Researcher: The target is deoxyuridine 5'-triphosphate nucleotidohydrolase, with this sequence: MPCSEAALQPSPSKRQKGSAVGEPSARLRFTKLSKNACTPSKGSARAAGYDLYSAYDYVIPPMEKAVVKTDIQIALPAGCYGRVAPRSGLAAKHFIDVGAGVIDEDYRGNVGVVLFNFGKETFEVKKGDRIAQLICERIFYPELEEVQALDDTERGEGGFGSTGKN

The starting minibinder is: QNEEDYNQYFDRRFNRRFLSFLHRLAAAMLREAEEGGGQVSEEDEEYMAAMARAIRSLSREQLSAATEEELETFRRLLEFLAERQ

The predicted pose of the binder on its target:
Amino acid sequence: MPCSEAALQPSPSKRQKGSAVGEPSARLRFTKLSKNACTPSKGSARAAGYDLYSAYDYVIPPMEKAVVKTDIQIALPAGCYGRVAPRSGLAAKHFIDVGAGVIDEDYRGNVGVVLFNFGKETFEVKKGDRIAQLICERIFYPELEEVQALDDTERGEGGFGSTGKN
Amino acid sequence: QNEEDYNQYFDRRFNRRFLSFLHRLAAAMLREAEEGGGQVSEEDEEYMAAMARAIRSLSREQLSAATEEELETFRRLLEFLAERQ
């Protein structure tokens, strides 16, 4: 539960010379914890996240789950959390879901991917398989403030296309 | 092998996860179909049919944990497939 937002933030400060991809201060740093680790990679320059790879073999029977180790550690950019998200083909084709997808900014453990097998066939994970993607998402860390009442808005209590009248 | 798995009570966390999974996958596929004017590939139609079979196999106990939004998505998926027969 490392949700402390102490001491934030040195400004990332440097501007890249001749390189324009992303903010110079936005770096996802990582280390490999074993020879089994694969470097996170993007499938394209505009991919939303970095592919994560299994460091080991796993066999996941139907209606069971496994924690698939990547054997990487990461340091997320300041102001971001990491979202572990599914690869679309696994969900639609194999009924594999990715669980527990939030990595706090200060997490330094082995990045694990929880896979649920909701299919009817055993699912095999091989060392080196791409099993998820890691997306760095900026968030605010707001202070919590309790108030007596909230302002009305045009949407008010109306959801799902409803325009309520007071 | 798992012929009884939809009749068994799942761990409560598994059931909630499964319902959420079906909802997210169905909603995404319905959204994609709507953006494509109602056209879906043969492969995607097979995936939607697999989801429909899973939804129809949910027990009353499993469904009792579904949110209204999830139930609406399940209904929309079943209706979408029924209209294509």

Modeller: Every structure and outcome here comes from a structure prediction model, and no binding has been measured.

Researcher: If we introduce F10M in the binder's first helix, should we expect an improvement?

Modeller: No, expect a decline. The binder's F10 only grazes the target's M63, and methionine settles against it more fully. The closer contact doesn't explain the poorer result, and F10 stays.

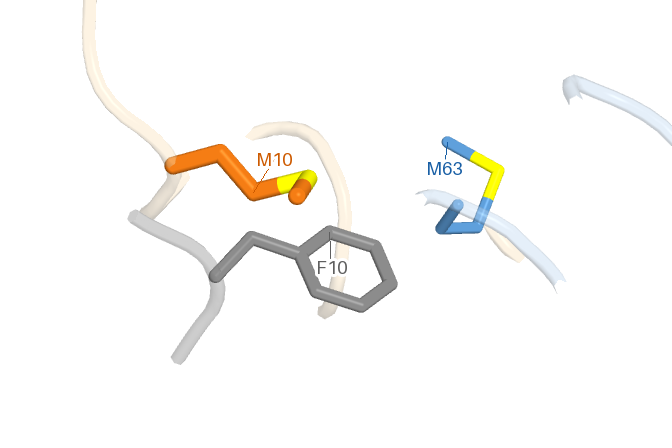
F10M beside the target's M63, with the old side chain gray, the new one orange and target residues blue. These views use one predicted model apiece and draw its polar contacts as dashes; the text counts only contacts that most of the models share.

Researcher: Does Y47M, in the second helix, compromise binding relative to the parent sequence?

Modeller: Yes, the predicted loss is large. The binder's Y47 rests against A92 and K93 on a target helix. Methionine reaches only A92, and the binder's L25 loses its own contact with that alanine. This edge of the interface appears to loosen, so tyrosine is kept.

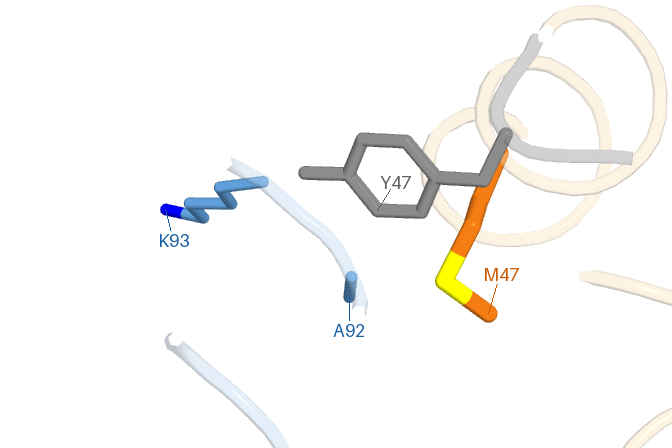
Y47M with the target's A92 and K93.

Researcher: Would the A54V candidate be preferred for engaging the target?

Modeller: No, the parent sequence is predicted to bind better. Alanine at this second-helix position just brushes F95 in a target loop, while valine presses against it. Branching next to the backbone makes valine a poorer helix former, which may outweigh the added contact.

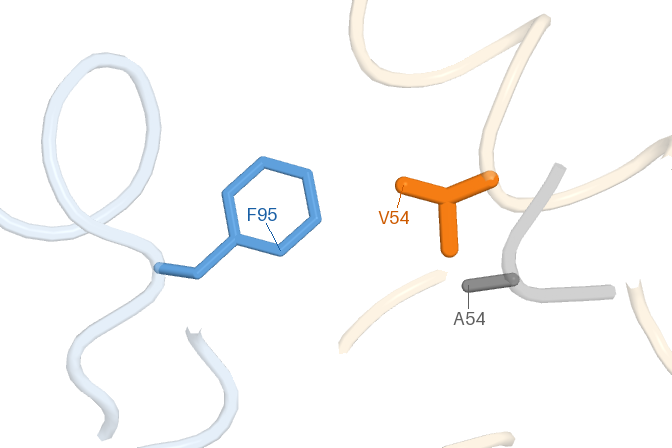
A54V with the target's F95.

Researcher: Is F18L, in the first helix, an improvement or a regression?

Modeller: A large predicted regression. The binder's F18 lies against F118 in a target loop, pairing two aromatic rings. With leucine, the model cannot place the binder reliably, so there are no trustworthy new contacts to interpret. The substitution is dropped.

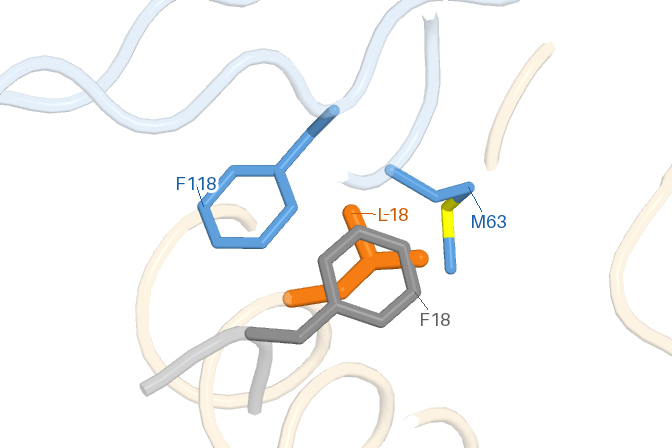
F18L with the target's M63 and F118.

Researcher: Is M51A bad news for binding?

Modeller: No, good news: predicted binding rises. The binder's M51, in the second helix, leans on the target's F95, which alanine hardly reaches. Meanwhile the binder's M29 gains contact with the target's A92. Removing bulk may let the helices sit more comfortably around this patch. M51A joins the parent sequence.

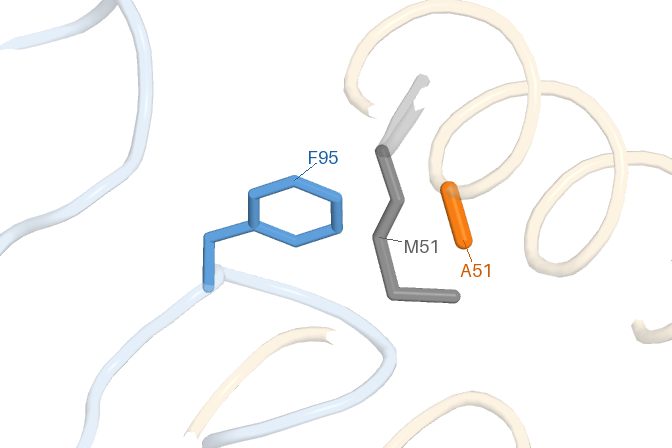
M51A with the target's F95.

Researcher: With A54R, should we expect the binder to improve?

Modeller: Yes, an improvement is expected. In the current parent sequence, A54 already sits against the target's F95. Arginine keeps that contact, extends along the target's K120 and hydrogen bonds to the backbone of its F118. The binder's F21 also gains contact with the target's I96, and the binder's A50 with F95. The hydrogen bond and added packing plausibly outweigh the nearby positive charge of K120. A54R is carried forward alongside M51A.

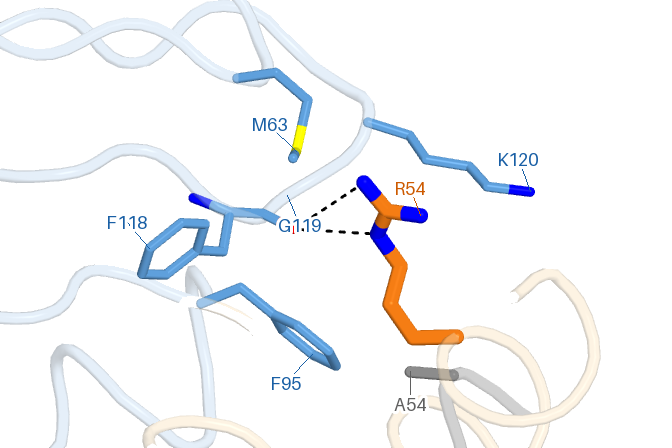
A54R with the target's M63, F95, F118, G119 and K120.

Researcher: Does T67E, in a binder loop, compromise binding?

Modeller: Yes, heavily, according to the prediction. Neither threonine nor glutamate makes a lasting target contact there, yet the binder shifts. Its F10 picks up the target's K65 and V114, and its D11 forms a salt bridge with K65, but its F21 loses the target's A91, I96 and D97. Those losses probably matter more than the gains, though the contacts don't show why the shift happens. T67 stays.

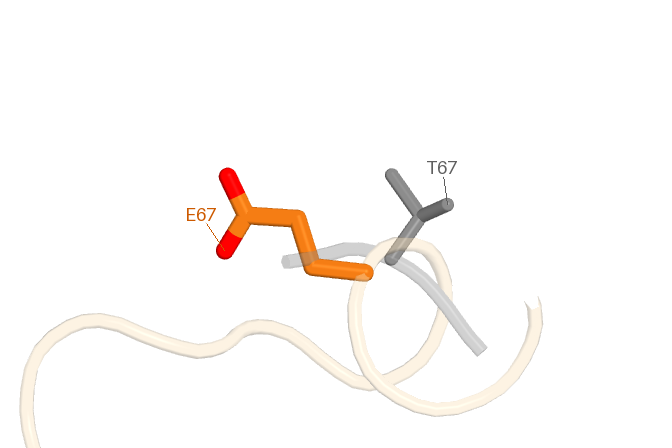
T67E, with the old binder laid onto the new pose and no target residue close enough to be drawn.

Researcher: Would F18I be preferred over the parent sequence?

Modeller: No, the prediction favors the parent sequence. The binder's F18 now touches both M63 and F118 on the target, and isoleucine touches the same residues. The contacts alone don't explain the decline, but a short, branched side chain may fit that surface less well than a flat ring.

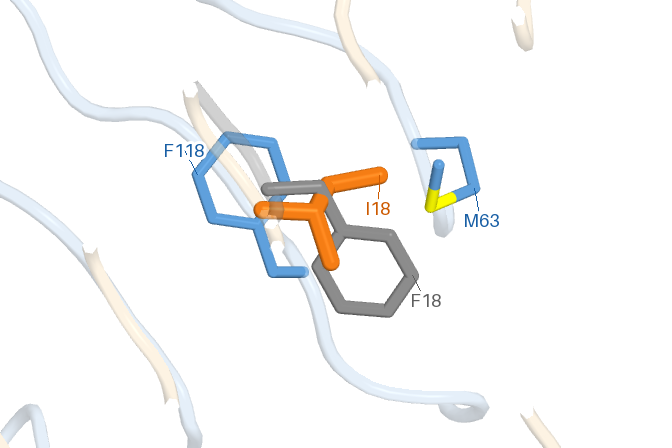
F18I with the target's M63 and F118.

Researcher: In terms of binding, is Y47N an improvement or a regression?

Modeller: Neither; it is predicted to perform on par. Asparagine keeps tyrosine's contact with the target's A92 and gives up K93, which forms a salt bridge with the binder's E43 instead. That may be the compensation methionine lacked, although Y47M comes from an earlier parent sequence. With no gain, Y47 remains.

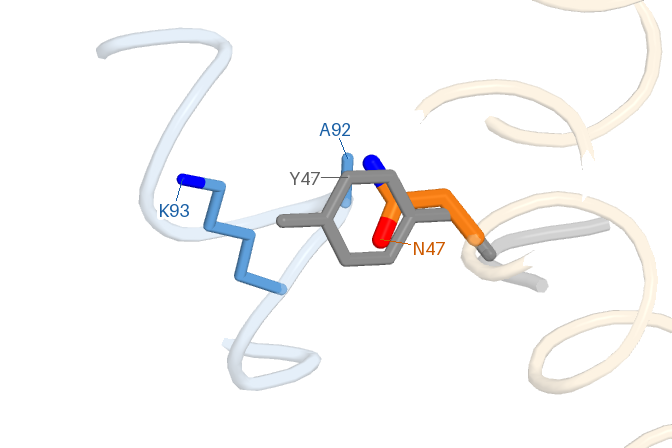
Y47N with the target's A92 and K93.

Researcher: Does F18M spell trouble for binding?

Modeller: No, the prediction is neutral. Methionine preserves phenylalanine's contacts with the target's M63 and F118. Elsewhere, the binder's R17 loses a hydrogen bond to the backbone of the target's V98, and the binder's A50 loses F95, at no evident net cost. A flexible, unbranched chain may follow this surface better than leucine or isoleucine. The parent sequence keeps F18.

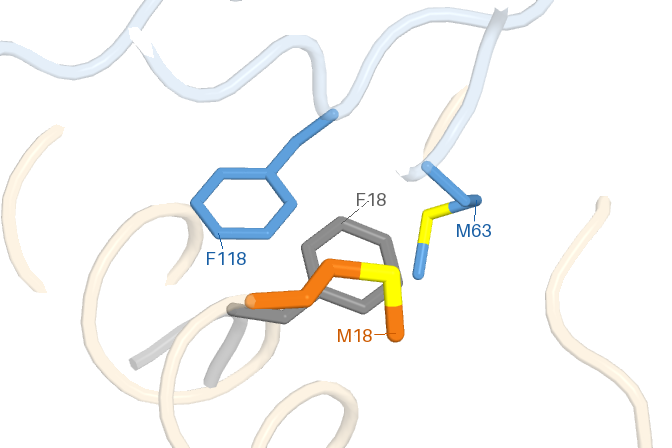
F18M with the target's M63 and F118.

Researcher: If we introduce F21T in the first helix, should we expect better binding?

Modeller: No, expect a steep decline. The binder's F21 sits at the heart of the interface, against the target's A91, F95, I96, D97 and F118. Threonine retains only F118, and the binder adopts a different pose. A small, polar side chain apparently cannot fill this largely hydrophobic space, so F21 stays.

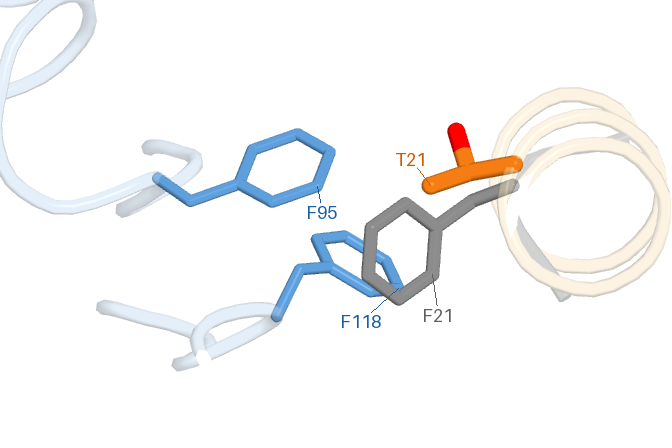
F21T with the target's F95 and F118, the old binder laid onto the new pose.

Researcher: Does A50N, in the second helix, weaken binding?

Modeller: No, it matches the parent sequence in the prediction. Alanine and asparagine both lie against the target's F95. There seems to be room for a modest polar side chain, but it finds no new partner and is not adopted.

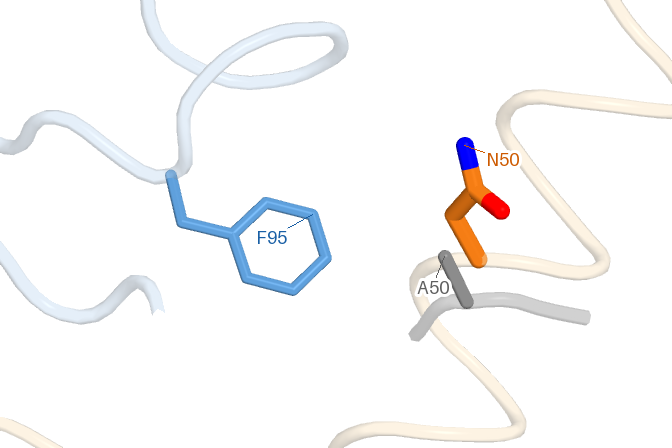
A50N with the target's F95.

Researcher: Would the R54W candidate engage the target better?

Modeller: No, the parent sequence is predicted to bind far better. Tryptophan keeps arginine's contacts with the target's F95 and K120 and adds G119, but the hydrogen bond to the F118 backbone disappears. So does the bond from the binder's R17 to the target's V98. Taken with valine's result, this suggests that the position rewards a flexible hydrogen-bond donor over hydrophobic bulk. R54 is retained.

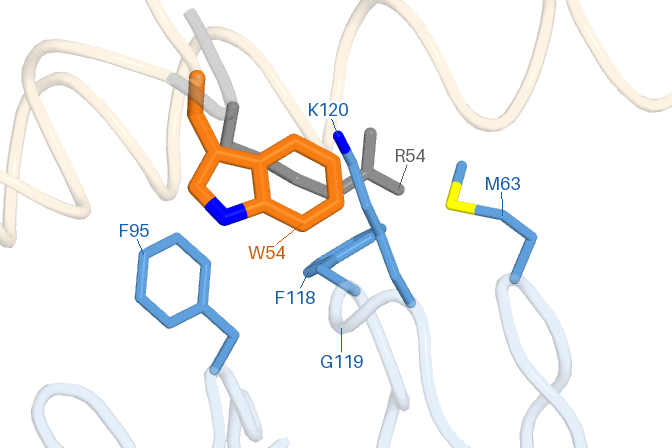
R54W with the target's M63, F95, F118, G119 and K120.

Researcher: Is R17N, in the first helix, a step forward or back?

Modeller: A long step back in predicted binding. The binder's R17 forms a salt bridge with D97 on a target strand, hydrogen bonds to the V98 backbone and lies across the target's F116 and F118. Asparagine, shorter and uncharged, merely skims those rings. The binder's F21 and M29 also lose the target's I96 and A92, respectively. Reach and charge both seem to matter, so arginine stays.

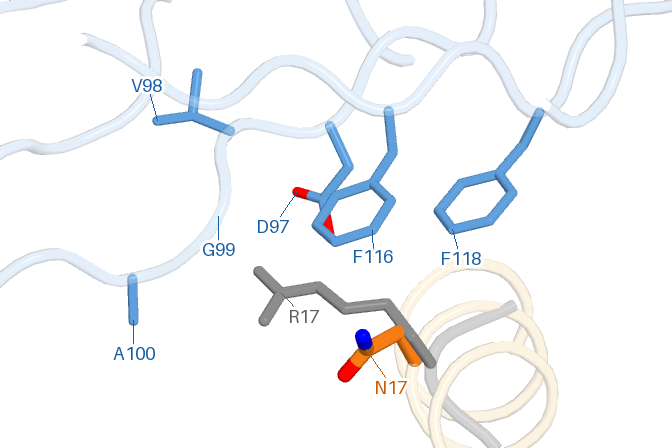
R17N with the target's D97, V98, G99, A100, F116 and F118.

Researcher: Is A50F bad news for binding?

Modeller: Yes, predicted binding suffers badly. Where alanine touches only the target's F95, phenylalanine also reaches G119 and K120, and the binder's F10 gains the target's K65. However, the binder's R54 loses F95, its M29 loses A92, and its R17 loses the hydrogen bond to V98. The ring probably crowds a space that accommodates alanine or asparagine, and it is not kept.

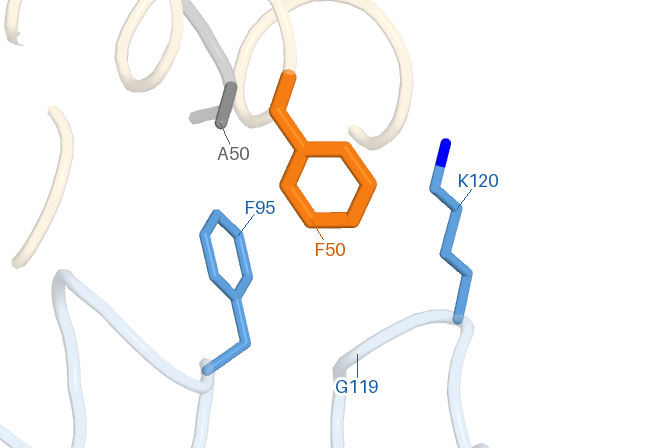
A50F with the target's F95, G119 and K120.

Researcher: Which design comes out best overall?

Modeller: The one carrying M51A and A54R, which has a confidently modelled interface and is predicted to bind far better than the start: QNEEDYNQYFDRRFNRRFLSFLHRLAAAMLREAEEGGGQVSEEDEEYMAAAARRIRSLSREQLSAATEEELETFRRLLEFLAERQ

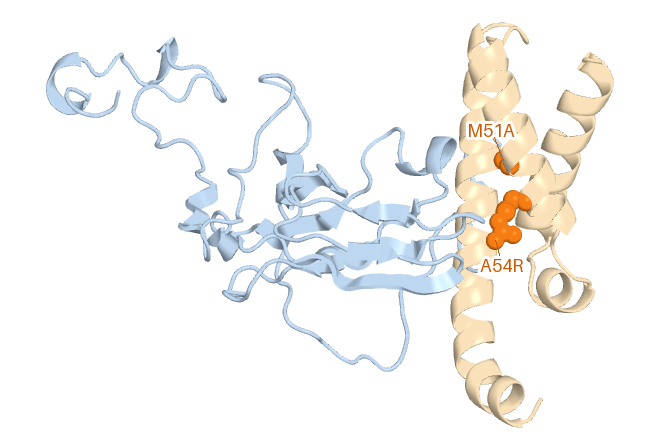
The whole final complex, with the target pale blue, the binder pale orange and the side chains that differ from the start as orange spheres.

Researcher: What does this target want from a binder?

Modeller: The predictions favor hydrophobic cover over the target's F95, F116 and F118, with arginines reaching nearby acidic and backbone groups. On the binder's first helix, that means a large ring at position 21, phenylalanine or methionine at 18, and arginine at 17 to meet the target's D97 and V98. The binder's F14 covers the target's M63, E64, F116 and F118, its R24 also pairs with D97, and its L25 and M29 meet A92, though no candidate varies these positions.

On the second helix, the predictions favor alanine at 51, a small side chain at 50 and arginine at 54 for the target's F118 backbone. Position 47 takes tyrosine or asparagine, apparently provided the target's K93 keeps a partner.

They disfavor methionine at binder positions 10 and 47, leucine or isoleucine at 18, shorter polar replacements at 17 and 21, phenylalanine at 50, and valine or tryptophan at 54. Glutamate at 67 is costly even without a steady target contact. Extra contact alone is a poor guide here, especially when it comes at the expense of the interactions made by the binder's R17, F21 and R54.